The target was a peptidyl-prolyl cis-trans isomerase from Caulobacteraceae, a type of enzyme that speeds rotation about the peptide bond preceding proline.

Target sequence: MRFGWARAATATALAAMLLVAACHRAPKVTAEELAKNAAAAAAFMEKNKSAEGVQTLPSGLQYKVLVSGPSGAASPDRNDLVKVDYEGALTDGTVFDSSFERGVPLAIHVDEVVPGWTEALQRMKAGDEWMLYVPPELGYKDQQAGDIPPNSVLVFRVKLEDVAPVPGAGRAIGSAQG

The starting design was a 73-residue minibinder: MEGDVLVGYIEFAGFRIMVLRDPDGRYRLVPAREDDEDDEFDEFLRNLSPRTFAIIVQAVLSREAYPHFPYKR

This is the structural model for those sequences.
């Protein structure tokens, strides 16, 4: 008699534990949601091609020049550090970050950012301020990134404040004579 | 160094650089790899402008300050 009751109690507790575990599992992004978001992103990028001042690059990156820096200003390459001010938003205008509001510029390695930024920065020169429209394939793709849904277009206002070039990056640049 | 705090690391100019902060709040750059503890790193430091030095330090600090920034990872 004691043995049968112990088995019945154990089975009940095990079933309750499994139900609790199942109920606490995080929601998964469905294939339908991914497809819906991708379609919305493609529609935005297609419409935005015709917006005033917008340039579309072969990669699918779109940009608009807001301010052009001085003629002859430095453009970074992939190995450089840059100092930027930026504001990042979704297509509905939801801002997810802004260095302009904080008053503290961001410094980044050109090659450590999403592909859309890496391409844009190398086409910019110091003093430039651009709007960037980064399609999902040049951004976070189908991955959730904090509050950024999967397959999002990312909208940035970027000011390239400074370029820190790699000194003597395989070039015969002036002697380091002391 | 006694009292130095490791702020972070950065790859730049072919070096892996440790950024340290001393008790007085001053930043120092030291090589993270033993192979980079040679005359090349010393020459790099001697040619490093104060402006570029500040950008290197800011790049390490920015990783903590802007966690939502679209780094490729």
């Amino acid at each position: 008699m004691r043995f049968g009751w112990a088995r019945a109690a154990t089975a009940t507790a095990l079933a309750a534990m499994l139900l609790v575990a199942a109920c606490h599992r995080a929601p998964k992004v469905t294939a339908e949601e991914l497809a819906k978001n991708a379609a919305a992103a493609a529609a935005f990028m297609e419409k935005n091609k015709s917006a005033e001042g917008v340039q579309t690059l072969p990669s699918g990156l779109q940009y608009k020049v807001l301010v052009s820096g001085p003629s002859g200003a430095a453009s970074p390459d992939r190995n450089d550090l840059v100092k930027v001010d930026y504001e990042g938003a979704l297509t509905d205008g939801t801002v997810f970050d802004s260095s302009f509001e904080r008053g503290v510029p961001l410094a980044i390695h050109v090659d450590e950012v999403v592909p859309g930024w890496t391409e844009a920065l190398q086409r910019m020169k110091a003093g430039d301020e651009w709007m960037l429209y980064v399609p999902p394939e040049l951004g976070y793709k189908d991955q959730q990134a904090g509050d950024i849904p999967p397959n999002s277009v990312l909208v940035f206002r970027v000011k390239l404040e400074d370029v820190a070039p790699v000194p003597g990056a395989g070039r015969a640049i002036g002697s380091a004579q002391g | 160094m006694e009292g130095d705090v490791l702020v972070g690391y950065i790859e730049f100019a072919g070096f892996r650089i440790m950024v340290l902060r001393d008790p007085d709040g001053r930043y120092r750059l030291v090589p993270a790899r033993e192979d980079d503890e040679d005359d090349e790193f010393d020459e790099f430091l001697r040619n490093l402008s104060p402006r570029t030095f500040a950008i290197i330090v800011q790049a390490v600090l920015s990783r903590e300050a802007y966690p939502h920034f679209p780094y490729k990872r």

The site ran from an aromatic pocket (target Tyr86, Phe96, Trp117 and Tyr140) across a strand surface around target Leu81 and Ala107 to the target's Pro165 to Pro167 loop. The binder's C-terminal loop lay in the pocket, with its second helix and first strand covering the strand surface. All structures and binding outcomes here came from computation, not measurement.

## Round 1: Tyr66Val + His68Val

Binder Tyr66 rested against target Tyr86, Ser99, Arg102 and Leu106 and hydrogen-bonded to the Val104 backbone, while binder His68 skimmed target Phe96, Asp97 and Tyr140. When the pair was assessed, the binder was predicted to underperform the parent sequence. Val66 reached only target Arg102, and Val68 met target Leu106. Either mutation, or both, could have been responsible.

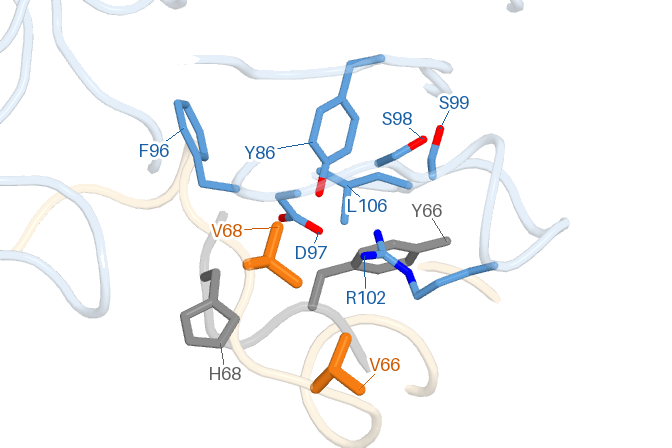
Tyr66Val + His68Val near target Tyr86, Arg102 and Leu106, with old side chains gray, new ones orange and target residues blue. In every panel, a dashed line is a polar contact in that particular model; the text goes by what most predictions agree on, which may be fewer bonds.

## Round 2: Glu43Tyr + Tyr66Met

Binder Glu43, in the first helix, had no stable partner, unlike the well-connected Tyr66. Against the parent sequence, the pair likely tied on predicted binding. Tyr43 found no partner either, and Met66 kept only target Arg102. A new backbone hydrogen bond from binder His68 to target Tyr140 may have offset the losses.

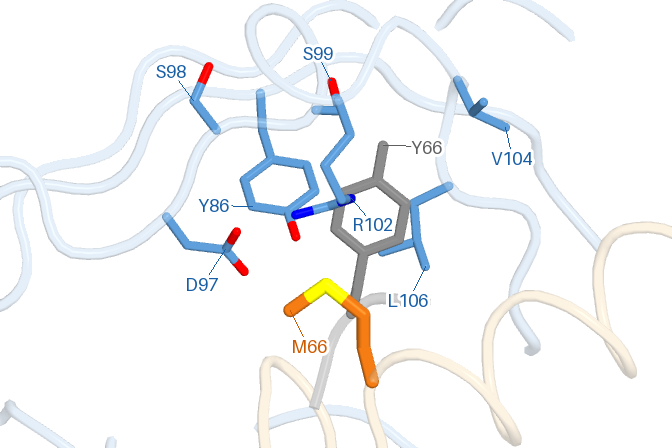
Tyr66Met near target Tyr86, Arg102 and Leu106.

## Round 3: Phe44Tyr

Binder Phe44, in the first helix, leaned on target Pro167. For this binder, the mutation was modelled as binding-neutral. Tyr44 kept that contact and added a hydrogen bond to the target Pro165 backbone, perhaps merely replacing a bond to water.

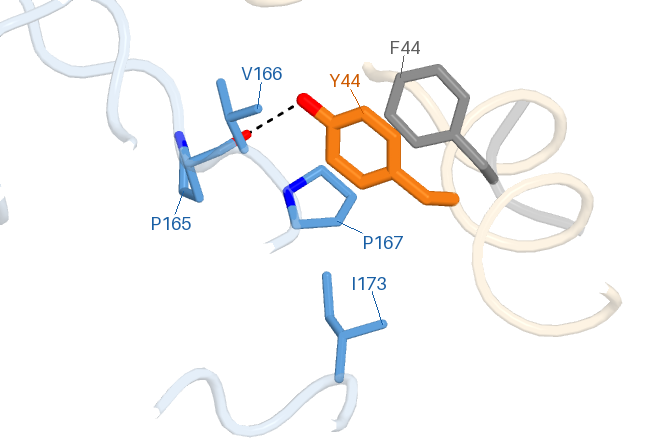
Phe44Tyr near target Pro165 and Pro167, with the old binder overlaid on the new pose.

## Round 4: Phe69Val

Binder Phe69 sat in the pocket among target Tyr86, Leu106, Ile108, Val113 and Trp117, its backbone bonded to Tyr140. Once assessed, the mutant fell behind the parent sequence in predicted binding. Val69 retained only target Leu106 and the backbone bond, suggesting that it was too small to replace the ring.

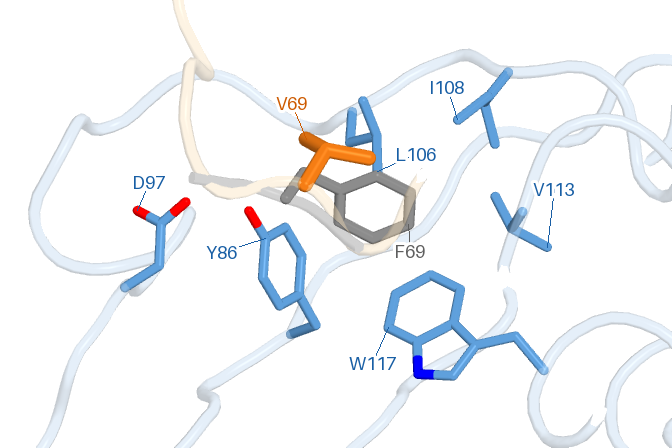
Phe69Val among target Tyr86, Leu106, Ile108 and Trp117.

## Round 5: Arg51Leu

Binder Arg51, in the second helix, formed a salt bridge with target Asp162. Against the parent sequence, leucine was expected to bind about equally well. It only grazed the aspartate, so the bridge probably contributed little, as is common for exposed charge pairs.

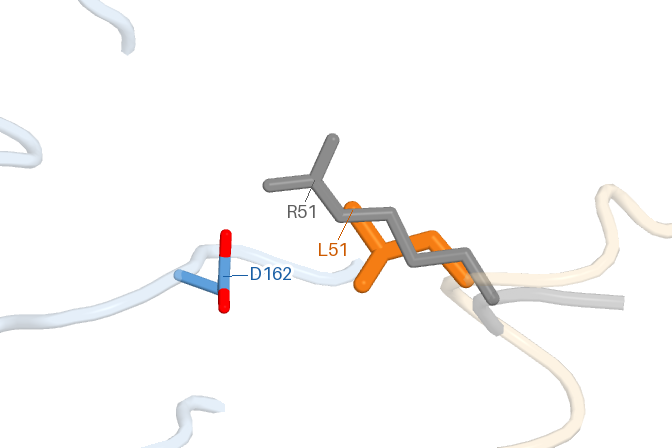
Arg51Leu beside target Asp162.

## Round 6: Tyr66Met

This mutation, now alone, replaced the binder ring lying between target Tyr86, Arg102 and Leu106. It left predicted binding about unchanged. Met66 again touched only target Arg102, while binder Phe69 picked up target Phe96 and Tyr140. The loop seemed able to compensate by resettling.

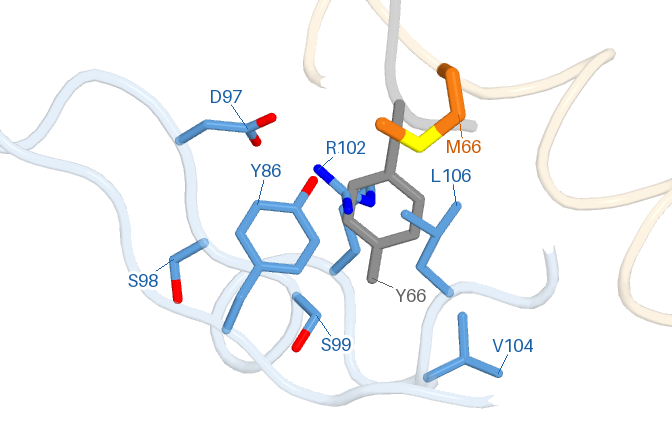
Tyr66Met alone, near target Tyr86, Ser99 and Arg102.

## Round 7: Tyr66Gln

A polar amide replaced the same binder tyrosine, with its hydrogen bond to target Val104. On assessment, the binder was predicted to perform like the parent sequence. Gln66 also kept just target Arg102. The ring thus appeared dispensable here, and the loss in round 1 may have reflected valine's branched shape or the mutation at 68.

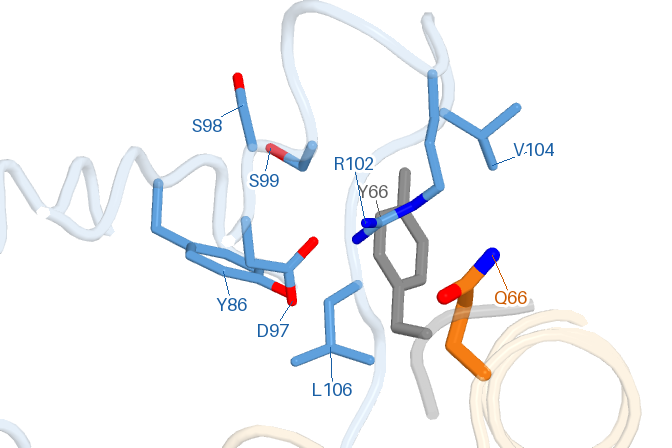
Tyr66Gln near target Arg102, Val104 and Leu106.

## Round 8: Glu43Asp

Binder Glu43 had no lasting contact with the target. Against the parent sequence, the shorter acid came out level in the prediction. Asp43 made no lasting contact either, consistent with a position outside the interface.

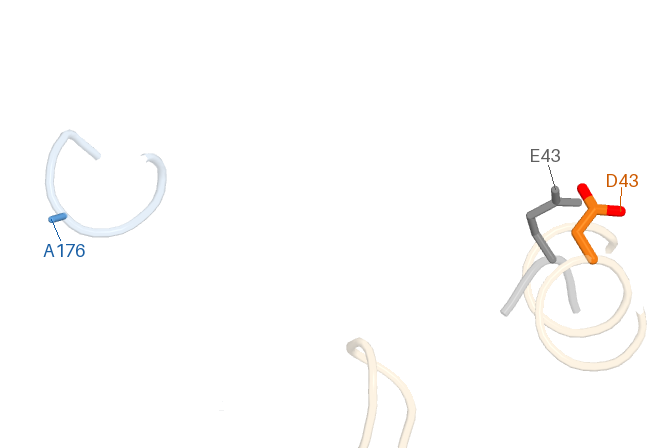
Glu43Asp with target Ala176.

## Round 9: Pro70Val

Binder Pro70 nestled against target Val114, Trp117, Tyr140 and Phe156 and shared a backbone hydrogen bond with Val114. For this binder, valine was computed to be binding-neutral. It kept that bond and touched target Tyr86, Val113, Trp117 and Phe156, so another compact hydrophobic residue apparently fitted. The parent sequence remained the starting design.

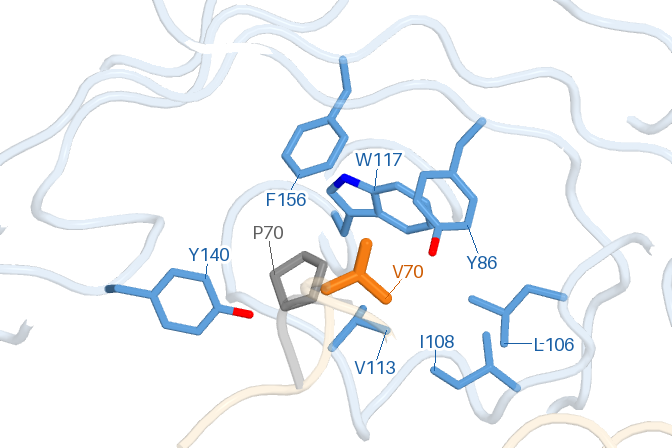
Pro70Val among target Tyr86, Trp117 and Phe156.

## Round 10: Asn47Gln + Phe69Tyr

Binder Asn47, in the first helix, had no regular partner, while Phe69 occupied the pocket beside target Leu106 and Trp117. With both mutations assessed, the binder was predicted to outperform the parent sequence, and both were carried forward.

Gln47 only brushed target Pro167 and Gly168. Tyr69 lay in a different part of the pocket, against target Phe96, Asp97, Tyr140, Ala145 and Ile148, and hydrogen-bonded to the Ala145 and Asp147 backbones. A hydroxyl able to satisfy backbone groups offered a plausible explanation, although neither mutation was tested alone.

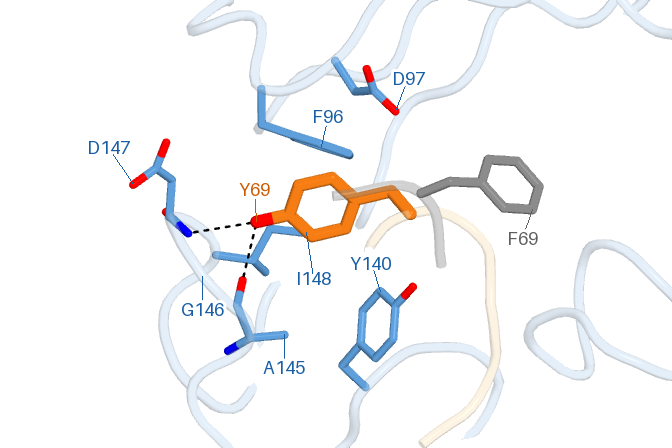
Phe69Tyr near target Phe96, Tyr140, Ala145 and Asp147.

## Round 11: Gln47Asn + Tyr69Pro

Binder Gln47 lay at the fringe near target Pro167, and Tyr69 was bonded to target Ala145 and Asp147. Against the new parent sequence, the pair likely lost on predicted binding. Asn47 had no stable contact, and Pro69 hardly reached target Tyr86, Asp97 and Tyr140. Loss of the ring and hydroxyl seemed the likelier cause, though the two mutations were not separated.

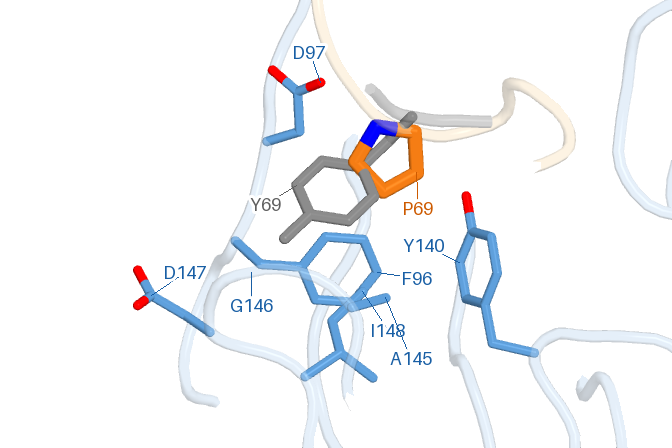
Tyr69Pro near target Phe96, Asp97 and Tyr140.

## Round 12: Pro70Ile

Binder Pro70 now touched target Leu106, Val113 and Trp117, still bonded to the Val114 backbone. For this binder, isoleucine hindered modelled binding. It reached further, adding target Tyr86, Ile108 and Phe156, but binder Tyr69 lost its bonds to target Ala145 and Asp147. The extra bulk may have displaced its neighbor. Valine had been tolerated, but it was smaller and was tested beside Phe69.

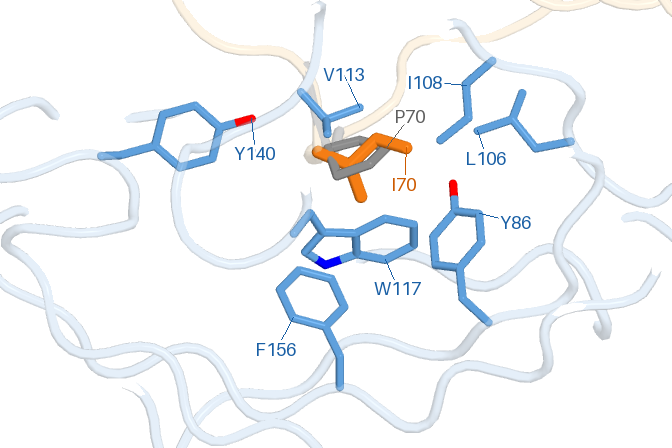
Pro70Ile among target Tyr86, Ile108, Trp117 and Phe156.

## Round 13: Phe44Leu

Binder Phe44 had target Pro167 as its sole partner. The assessment predicted that the mutant would match the parent sequence. Leu44 preserved the contact, which apparently did not require an aromatic ring.

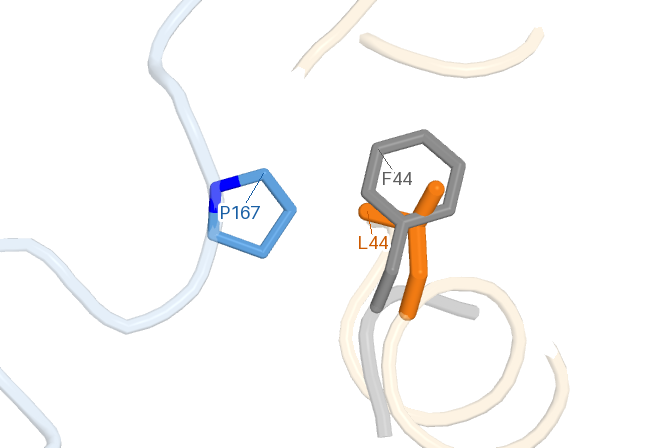
Phe44Leu beside target Pro167.

## Round 14: Phe12Tyr

Binder Phe12, on the first strand, lay against target Leu81 and Val166. Against the parent sequence, tyrosine likely won on predicted binding, and it was kept. Tyr12 held both contacts and added a hydrogen bond to the target Pro165 backbone, probably securing the ring on this hydrophobic patch. A bond to the same residue from position 44 had brought no predicted gain, so placement seemed to matter.

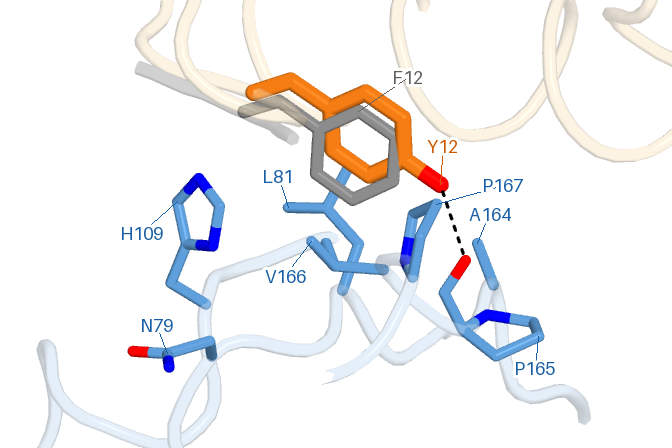
Phe12Tyr near target Leu81, Pro165 and Val166.

## Round 15: Pro70Arg

Binder Pro70 was enclosed by target Leu106, Val113 and Trp117. For this binder, arginine severely hindered predicted binding. Arg70 made no stable contact, and binder Tyr69 lost target Phe96, Asp97 and its bond to Ala145. The hydrophobic pocket probably could not house a long, charged side chain, which unseated the loop.

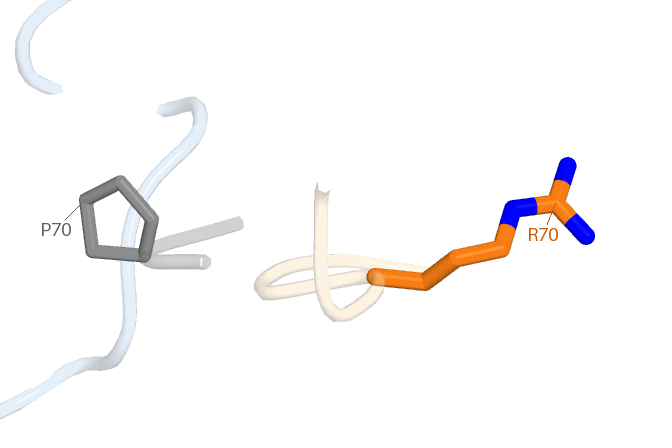
Pro70Arg with the old binder overlaid on the new pose and no target residue close enough to draw.

## Round 16: Ala13Arg

Binder Ala13, in the loop after the first strand, lightly touched target Val166 and Pro167. When assessed, the mutant was predicted to fall far short of the parent sequence. Arg13 gained a salt bridge to target Asp80 and a backbone bond to target Arg171, but binder Glu11 and Tyr12 lost their bonds to target His109 and Pro165, respectively. Accommodating arginine may have pulled the strand out of place.

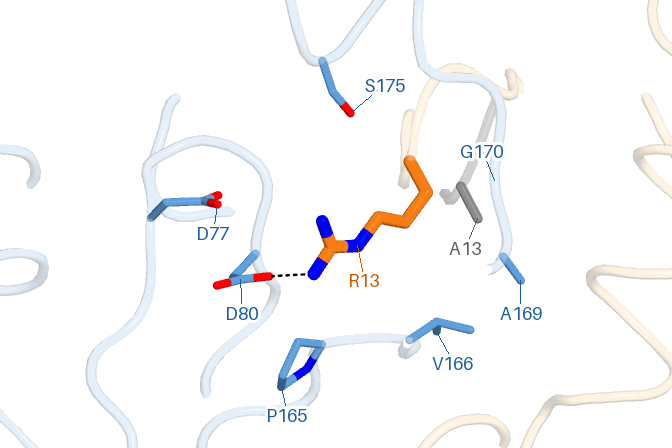
Ala13Arg near target Asp80, Pro165 and Val166.

## Round 17: Gln58Leu

Binder Gln58, in the second helix, touched target Ala107 and hydrogen-bonded to the Pro105 backbone. Against the parent sequence, leucine was the likely winner on computed binding, and it was carried forward. Leu58 gave up the bond but fitted against target Lys83, Pro105 and Ala107. Covering these nonpolar surfaces, presumably including the lysine's carbon chain, seemed worth more than the polar contact.

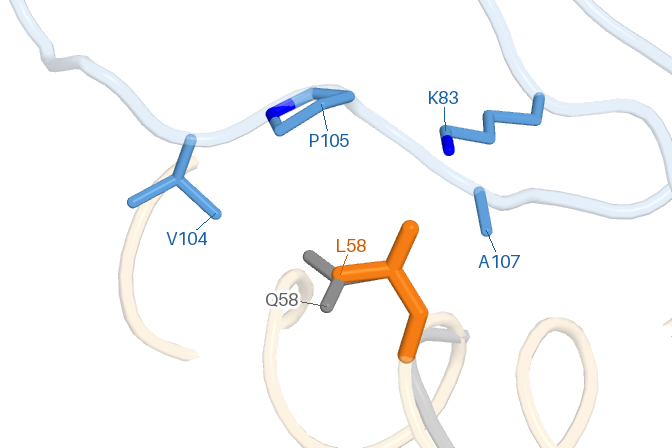
Gln58Leu near target Lys83, Pro105 and Ala107.

## Round 18: Tyr12Asp

Binder Tyr12 covered target Leu81 and Val166 and bonded to Pro165. For this binder, aspartate was expected to weaken binding, and it was not kept. Asp12 traded all of these for contact and a hydrogen bond with target His109. A short, charged side chain probably left the hydrophobic patch uncovered.

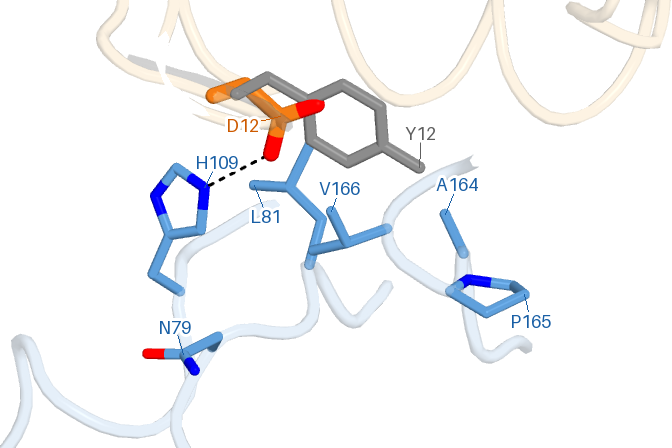
Tyr12Asp near target Leu81, His109 and Val166.

## The final design

The best design carried Phe12Tyr + Asn47Gln + Gln58Leu + Phe69Tyr. Its predicted binding was far better than that of the start, and its interface was modelled with confidence.

Final sequence: MEGDVLVGYIEYAGFRIMVLRDPDGRYRLVPAREDDEDDEFDEFLRQLSPRTFAIIVLAVLSREAYPHYPYKR

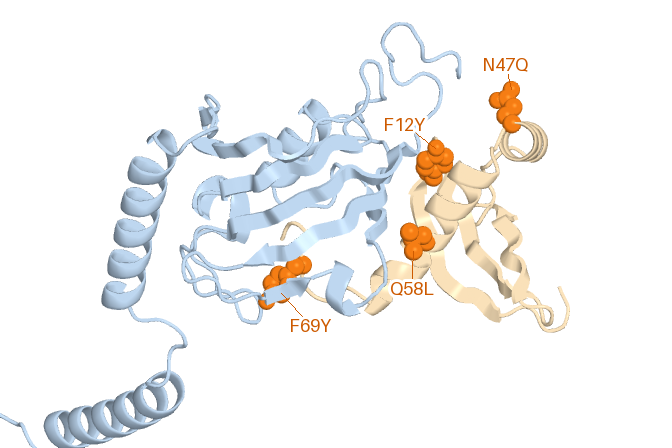
The final complex, with the target pale blue, the binder pale orange and side chains that differ from the start as orange spheres.

## What the target wanted

In the pocket, the predictions favored a large aromatic residue at binder position 69, with tyrosine reaching the target Ala145 and Asp147 backbones in the best design, and compact proline at 70. Outside it, they favored tyrosine at 12, over target Leu81 and Val166, and leucine at 58, against target Pro105 and Ala107. Binder Ile10, Ile55 and Ala59 also covered target Leu81, and Ser62, Arg63 and Lys72 supplied polar contacts, but none was varied.

Binder positions 43, 44 and 51 tolerated the substitutions tried, and 66 accepted methionine or glutamine. The predictions argued against small residues at 69, bulk or charge at 70, aspartate at 12 and arginine at 13. New contacts brought no predicted benefit when they came at the cost of the hydrogen bonds made by binder Tyr12 or Tyr69.